# Designing a minibinder for dynein axonemal light chain 1

How can one small protein satisfy an exposed strand edge, which needs hydrogen bonds, while covering the oily aromatic rings beside it? That is the problem at this site on dynein axonemal light chain 1. All structures and binding effects here are computed, not measured.

Target: MALKEALSRWEKKTGEKASEAKEIKLYGQIPPIEKLDPSLSTLTNCEKLSLSTNCIEKMTNFNGLKNLKILSLGRNNIKSFSGLEPIGDTLVELWISYNLIEKLSGVNYLRNLKVLYMSNNLVKDWGKECFSWRLDGESL

Starting binder: GKAEELKKAIEEINGATFISETELDDDTYSMEFRTPKGKTLTVTFVYDDDNDKVSNIIGIRID

This is the structural model for those sequences.
């Protein structure tokens, strides 16, 4: 299912406009969300977004999420942190457990991140190389 | 303690000071560190005793 259709269904169910909402829950969609189309960029007021338990592979179209603080992407098919750079100054909490991530490259662009849940991914190197992307200040 | 390499990396790269390690389960552990700005960094991980390595990082938190 496209994200645009999931958002339309969410608006009917809740009676809210997605572009004005502060919290949007789209976890466990049937059929699952597969692509983050440009409708994602319209969620300019969203502070908490759940997309867990879908079939997302590519993280894209985050450029309009100017207020996003909490993002849940658990149980998808995500292979890297690539694509989250536009929300790096505001994102505080990321849930990305049960994905296919092999490397931590890209995490360093999440300069405001305080909480990361990433259990059950595919990262093999948990030593010094794993933390070579040092976050300046007190974020991850 | 468990995961000495992970502890050393966090202390050296992030400037954090180790406080404690706590066993939460047979193979699940929590490490706490003090950050340079006085916050608590918590790393929760799974340790594979058979291969003597961290096999999974469950979560990282700063409070």
């Amino acid at each position: 299912m496209a994200l645009k259709e999931a958002l339309s269904r969410w608006e009917k169910k809740t009676g809210e406009k997605a572009s004005e909402a502060k919290e949007i829950k789209l976890y466990g969609q049937i059929p699952p969300i597969e692509k983050l189309d440009p409708s994602l960029s319209t969620l300019t007021n969203c502070e908490k977004l759940s997309l867990s338990t879908n079939c997302i592979e590519k993280m894209t179209n985050f450029n309009g999420l100017k207020n996003l603080k909490i993002l849940s992407l658990g149980r998808n098919n995500i292979k890297s942190f690539s694509g989250l750079e536009p929300i790096g100054d505001t994102l505080v909490e990321l849930w990305i457990s049960y994905n296919l991530i092999e490397k931590l490259s890209g995490v360093n662009y999440l300069r405001n991140l305080k909480v990361l849940y990433m259990s059950n991914n595919l990262v093999k190197d948990w030593g010094k190389e794993c933390f070579s992307w040092r976050l300046d200040g007190e974020s991850l | 303690g468990k995961a000495e390499e992970l502890k050393k990396a966090i202390e050296e790269i992030n400037g954090a000071t180790f406080i404690s390690e706590t066993e939460l389960d047979d193979d699940t552990y929590s490490m706490e560190f003090r950050t340079p700005k006085g916050k608590t960094l918590t790393v929760t991980f799974v340790y594979d005793d058979d291969n003597d390595k961290v096999s999974n990082i469950i979560g990282i938190r700063i409070d």

The binder begins with its fourth strand paired along target residues Lys114 to Ser119 and its helix against target Phe131. Below, residues numbered up to 63 are the binder's, and all higher numbers are the target's.

## 1. Positions 5, 55 and 56

Glu5 touches target Gly127, Ser55 grazes Trp126, and Asn56 hydrogen-bonds to Asn120's backbone. What happens with asparagine, isoleucine and leucine in their respective places?

Binding is predicted to weaken, and no reliable pose emerges. Losing Asn56's hydrogen bond may contribute.

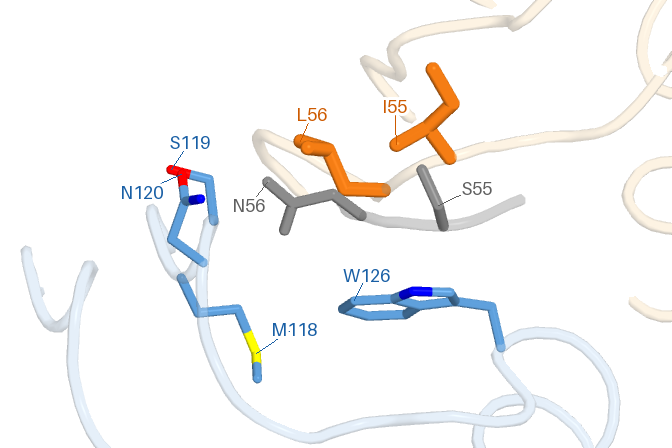
Leucine 56 and isoleucine 55 near Ser119, Asn120 and Trp126, with old side chains gray, new ones orange and target residues blue. Dashes in these pictures mark polar contacts in a single prediction; the description keeps to bonds found in a majority of the models.

## 2. Positions 54 and 62

Val54 rests on target Trp126, and Ile62 on Ser139 and Leu140. What about tryptophan in place of Val54 and serine in place of Ile62?

This is a predicted loss, with the binder's placement uncertain. Tryptophan may crowd one end of the strand while serine sacrifices packing at the other.

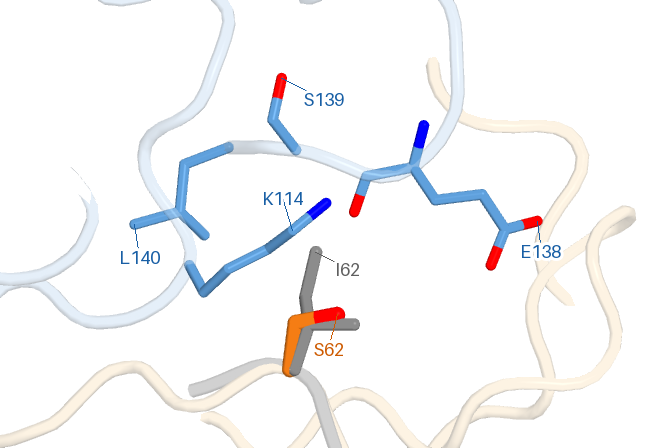
Serine 62, overlaid on the earlier pose, near target Lys114, Ser139 and Leu140.

## 3. Positions 10, 38 and 62

Ile10 touches target Phe131, Gly38 has no steady partner, and Ile62 meets Leu140. How do phenylalanines in place of Ile10 and Gly38 fare, with tyrosine in place of Ile62?

They are expected to hurt. Without a dependable structure, excess bulk is only a guess.

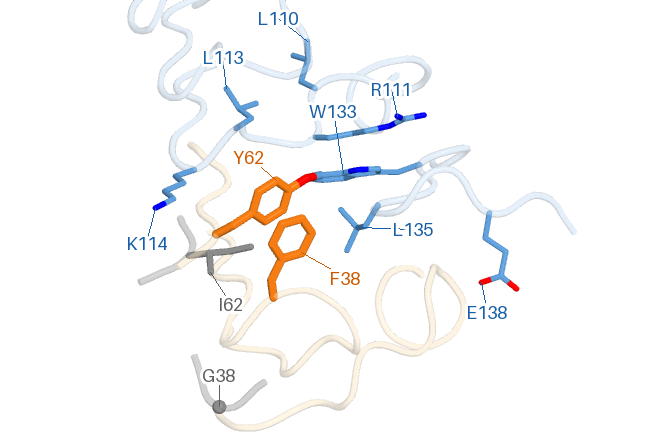
Tyrosine 62 and phenylalanine 38 near target Lys114, Trp133 and Leu135.

## 4. Positions 6 and 54

Leu6 lies against target Phe131, and Val54 against Trp126. What follows from isoleucine in place of Leu6 and phenylalanine in place of Val54?

The prediction hardly moves, so the starting design remains the current lead. Both new residues touch Trp126, which apparently accepts several hydrophobic shapes.

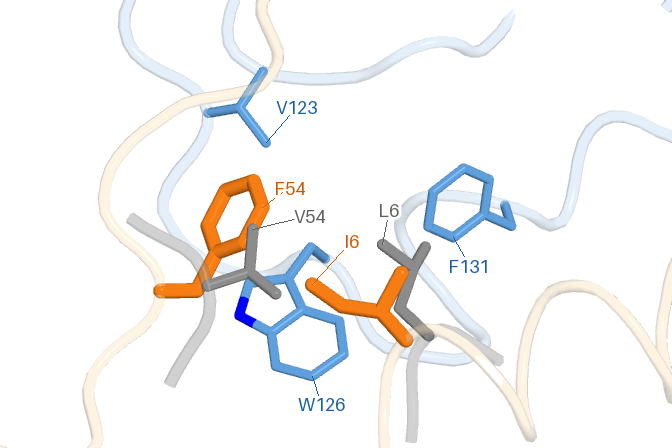
Phenylalanine 54 and isoleucine 6 near target Trp126 and Phe131.

## 5. Positions 37 and 58

Loop residue Lys37 touches target Glu138, while Ile58 pairs with the backbone of Met118 and Ser119. What of arginine in place of Lys37 and valine in place of Ile58?

Predicted binding is about the same, and neither is kept. Arginine forms a salt bridge with Glu138, perhaps offset by valine's lost backbone bond to Ser119.

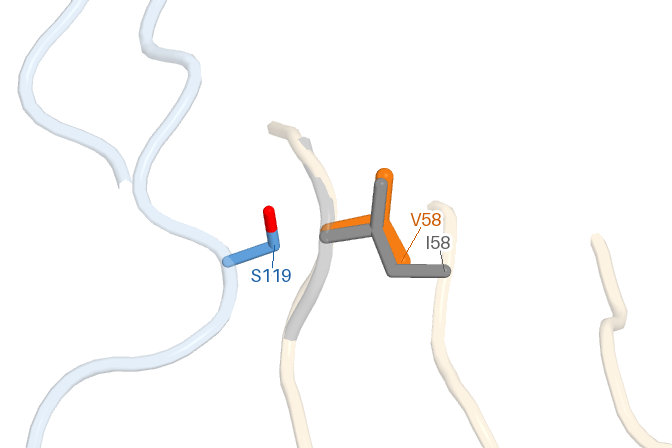
Valine 58 beside target Ser119.

## 6. Positions 41, 58 and 60

Leu41 grazes target Leu140, Ile58 touches Ser119, and Ile60 meets Phe131 and Leu140. What if phenylalanine, tyrosine and arginine take their respective places?

The design is inferior by the score and cannot be placed confidently. Arginine's charge plausibly suits those oily neighbours poorly.

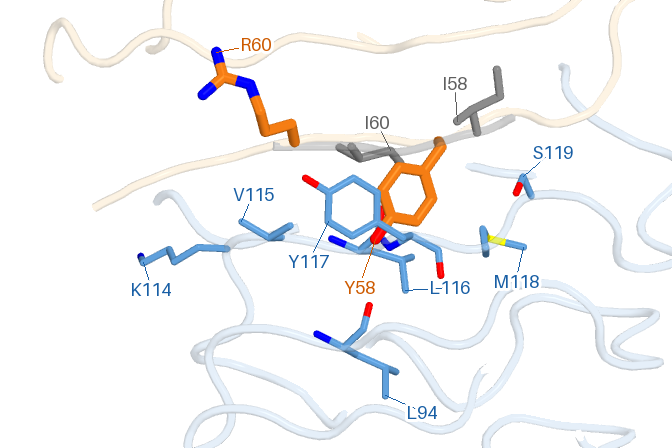
Tyrosine 58 and arginine 60, overlaid on the earlier pose, along target Lys114 to Ser119.

## 7. Positions 13 and 37

From the helix, Ile13 touches target Lys128, Phe131, Ser132 and Arg134; Lys37 meets Glu138. What do phenylalanine in place of Ile13 and asparagine in place of Lys37 do?

They make little predicted difference and are set aside. The ring lies on Cys130 and Phe131, and asparagine hydrogen-bonds to Glu138, but lost helix contacts may cancel any benefit.

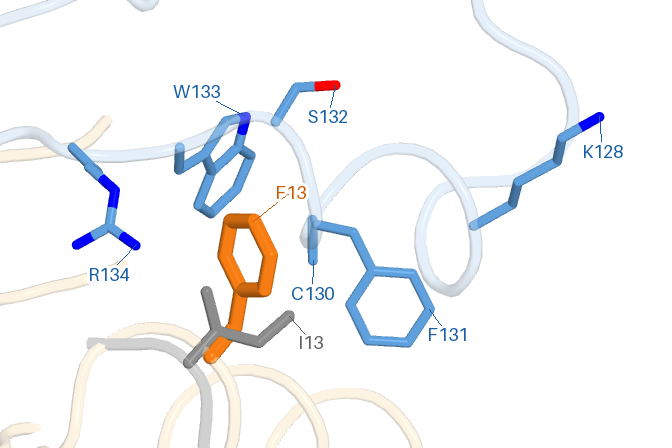
Phenylalanine 13 near target Cys130 and Phe131.

## 8. Positions 13, 37 and 57

Ile13 and Lys37 sit as before, while Ile57 touches target Trp126 and Phe131. How about lysine in place of Ile13, arginine in place of Lys37 and valine in place of Ile57?

A predicted gain makes this the current lead. Lys13 and Arg37 hydrogen-bond to the backbones of Phe131 and Glu138 respectively, and Val57 retains Trp126. Elsewhere, Ile60 reaches Trp133, and Asn14 and Leu41 reach Leu135, so the benefit may lie in wider repacking.

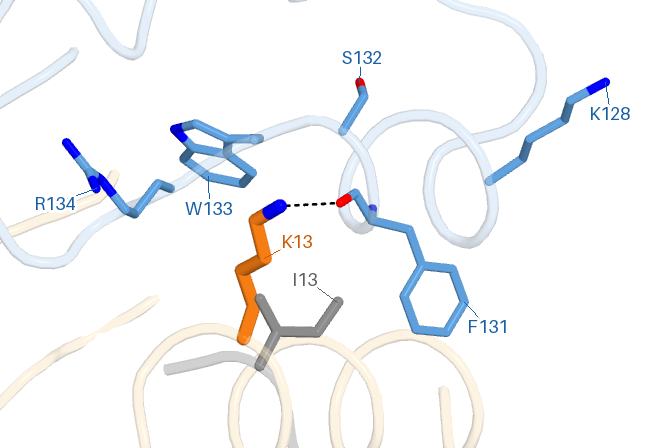
Lysine 13 near target Lys128, Phe131 and Arg134.

## 9. Positions 60 and 62

Ile60 now touches target Trp133 and Leu135, and Ile62 pairs with Lys114's backbone. What comes of methionine in place of Ile60 and glutamate in place of Ile62?

The pair is predicted to weaken binding. Methionine meets Phe131 and Trp133, and glutamate forms salt bridges with Lys114 and Arg134, so the contacts do not readily explain the loss.

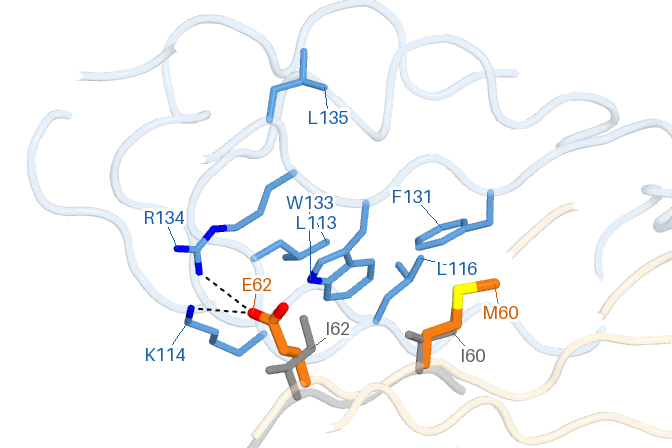
Methionine 60 and glutamate 62 near target Lys114, Trp133 and Arg134.

## 10. Positions 37, 54 and 56

Arg37 contacts target Glu138, Val54 touches Trp126, and Asn56 bonds to Asn120. What would histidine, asparagine and aspartate do in their respective places?

The predicted loss is large, with no trustworthy pose. A polar amide may be a poor substitute for valine against Trp126.

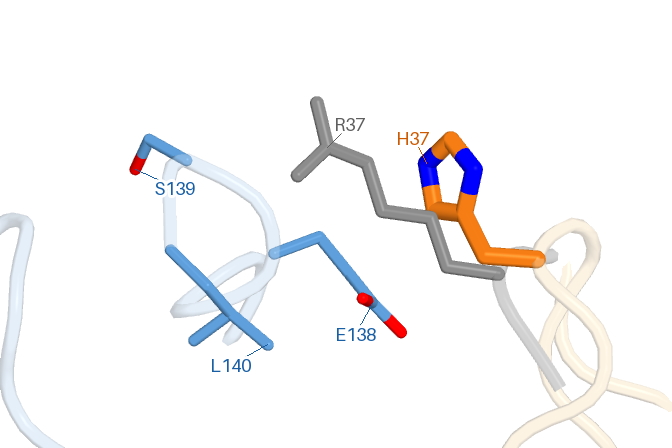
Histidine 37, overlaid on the earlier pose, near target Glu138, Ser139 and Leu140.

## 11. Positions 14 and 59

Asn14 hydrogen-bonds to target Leu135's backbone, and Gly59 scarcely reaches Leu116 and Tyr117. What about leucine in place of Asn14 and lysine in place of Gly59?

Together they are expected to help, and both enter the current lead. Leu14 settles on Trp133, as does Ile10, while Lys59 lies against Tyr117 and hydrogen-bonds to it. Covering both rings probably contributes.

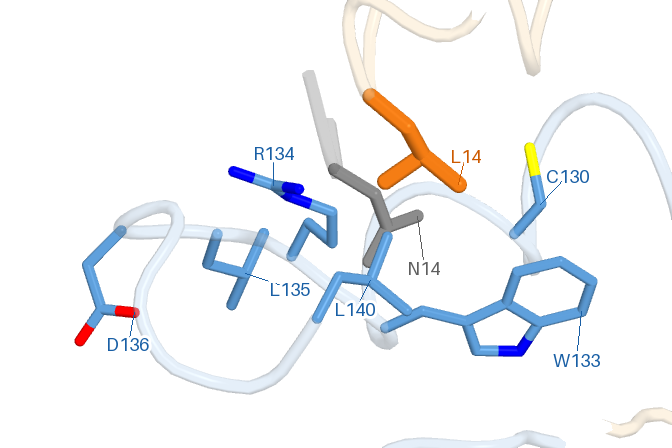
Leucine 14 near target Trp133 and Leu135.

## 12. Positions 14 and 58

Leu14 touches target Trp133, and Ile58 touches Ser119. How does the design respond to glutamine in place of Leu14 and leucine in place of Ile58?

It is roughly level by the score, and the current lead stands. Glutamine bonds to the backbones of Trp133 and Leu135, perhaps compensating for lost packing, while Leu58 stays paired with Met118.

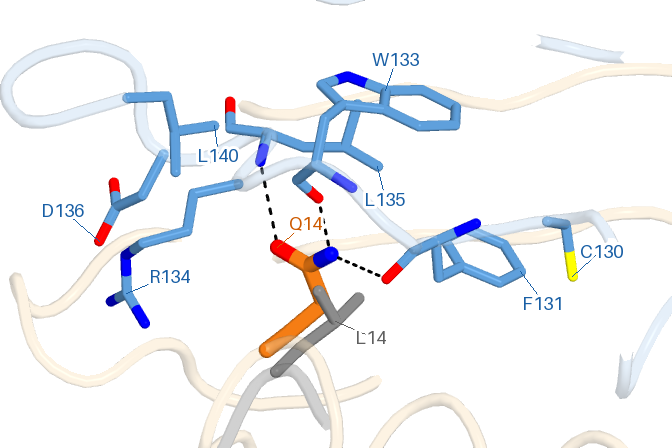
Glutamine 14 near target Phe131, Trp133 and Leu135.

## 13. Positions 14, 57 and 58

Leu14, Val57 and Ile58 touch target Trp133, Trp126 and Ser119 respectively. What happens with valine, tryptophan and asparagine in their places?

Binding is predicted to weaken sharply. Trp57 reaches both target tryptophans, but Val14 only brushes Trp133 and Asn58 loses the backbone bond to Met118. Helix packing and strand pairing may both suffer.

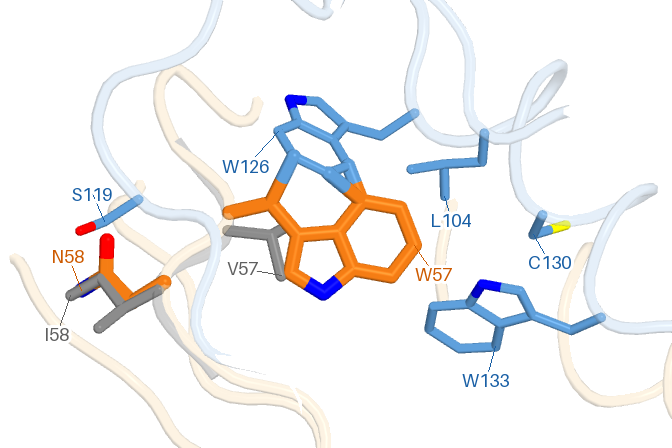
Tryptophan 57 and asparagine 58 near target Ser119, Trp126 and Trp133.

## 14. Positions 6 and 37

In the current lead, Leu6 rests on target Trp126 and Arg37 has no steady partner. What of arginine in place of Leu6 and asparagine in place of Arg37?

They are expected to hurt badly, and the pose is unresolved. Since design 7 tolerates Asn37, suspicion falls on the charge beside Trp126.

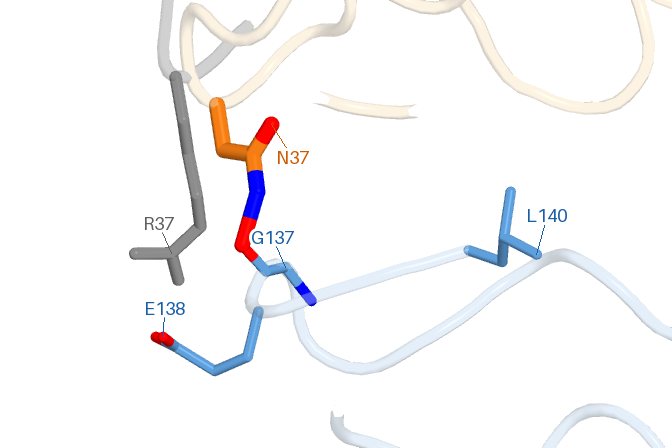
Asparagine 37 near target Gly137, Glu138 and Leu140.

## 15. Positions 36 and 37

Neither Pro36 nor Arg37 holds the target steadily. What do threonine in place of Pro36 and glutamine in place of Arg37 bring?

There is no clear predicted change, and neither is retained. Threonine skims Leu135 and glutamine touches Asp136 and Gly137, suggesting a permissive loop.

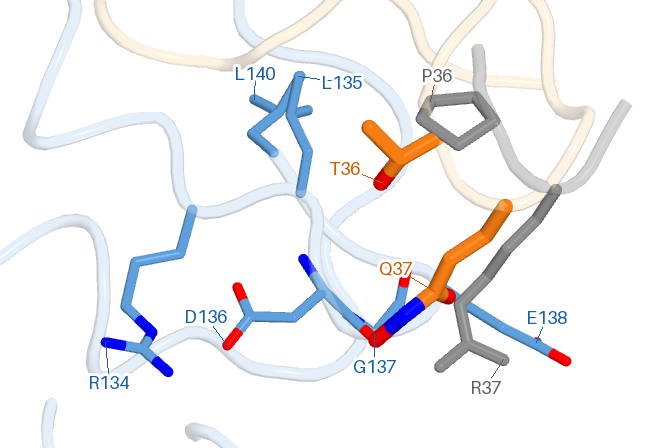
Glutamine 37 and threonine 36 near target Leu135, Asp136 and Gly137.

## 16. Positions 59 and 61

Lys59 hydrogen-bonds to target Tyr117, and Arg61 lies on Val115. How do leucine in place of Lys59 and tyrosine in place of Arg61 compare?

The design is far inferior by the score, with no credible placement. Leucine's inability to hydrogen-bond to Tyr117 may be part of the cause.

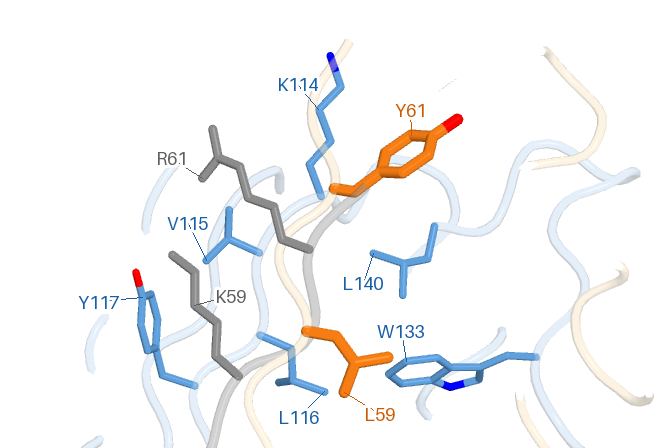
Leucine 59 and tyrosine 61 near target Val115 and Tyr117.

## 17. Positions 13, 14 and 39

Lys13 touches target Phe131, Leu14 touches Trp133, and Lys39 sits near the similarly charged Lys114. What about tyrosines in place of Lys13 and Leu14, with tryptophan in place of Lys39?

The result is a predicted loss. The binder shifts, with Tyr13 reaching Asn108, Tyr14 meeting Leu140, and Trp39 touching Lys114. Ile10 and Val43 leave Trp133, suggesting that the rings displace useful packing.

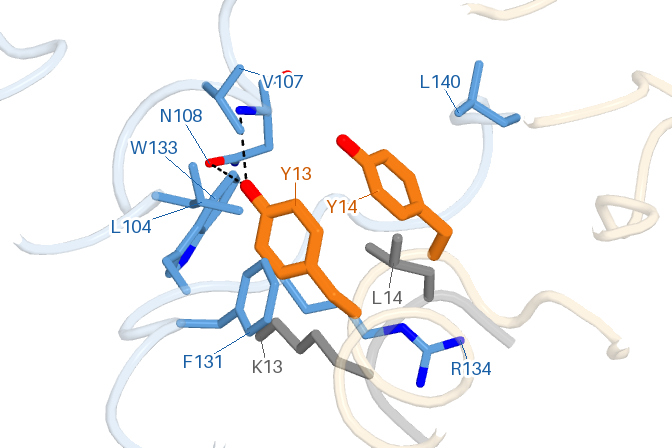
Tyrosines 13 and 14 near target Asn108, Trp133 and Leu140, with the old binder overlaid on the new pose.

## 18. Positions 39 and 56

Lys39, on the third strand, still neighbours target Lys114, while Asn56 touches Ser119 and bonds to Asn120's backbone. What follows from arginine in place of Lys39 and aspartate in place of Asn56?

These mutations are predicted to strengthen binding and join the current lead. Asp56 preserves asparagine's contacts, while Arg39 lies against Glu138, plausibly a better neighbour for a positive charge. Asp56 also appears in design 10, hinting that its companions drive that loss.

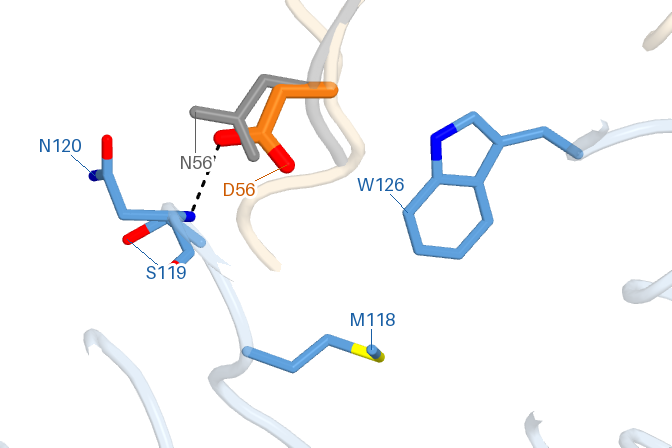
Aspartate 56 near target Ser119 and Asn120.

## 19. Positions 59 and 62

Lys59 touches target Val115 and bonds to Tyr117; Ile62 meets Leu135 and Glu138. What comes of phenylalanine in place of Lys59 and methionine in place of Ile62?

A large predicted loss follows. Phenylalanine touches Tyr117 without the hydrogen bond, and methionine keeps Leu135 but loses Glu138. As in design 16, removing lysine may be costly, though neither design isolates it.

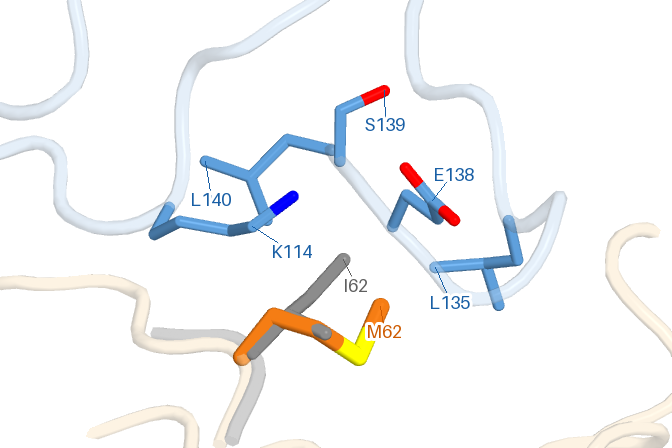
Methionine 62 near target Lys114, Leu135 and Glu138.

## What this target wants

Design 18 is the best overall, with far stronger predicted binding than the start. It carries Lys13, Leu14, Arg37, Arg39, Asp56, Val57 and Lys59.

Final binder: GKAEELKKAIEEKLGATFISETELDDDTYSMEFRTPRGRTLTVTFVYDDDNDKVSDVIKIRID

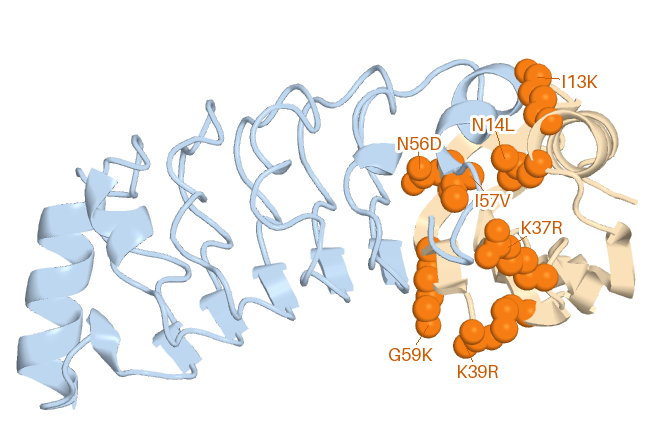
The final complex, with target pale blue, binder pale orange and mutated side chains as orange spheres.

The predictions favor a binder strand whose positions 58, 60 and 62 pair with the backbone of target Met118, Leu116 and Lys114. They favor isoleucine at 60 and 62, an aliphatic residue at 58, lysine at 59 for Tyr117, and a small hydrogen-bonding residue at 56 for Asn120.

Beside that strand, they favor moderate-sized hydrophobic residues, with 6, 54 and 57 covering target Trp126, and 10, 14, 43, 57 and 60 surrounding Trp133, although glutamine also serves at 14. At the rim, lysine at 13 and arginines at 37 and 39 fit, with 37 accepting several polar alternatives.

Predicted losses accompany charge at 6, 60 or 62, a polar residue at 54, hydrophobic replacements for Lys59, and several new aromatic rings at once. Because every design combines mutations, each single-position preference remains an inference.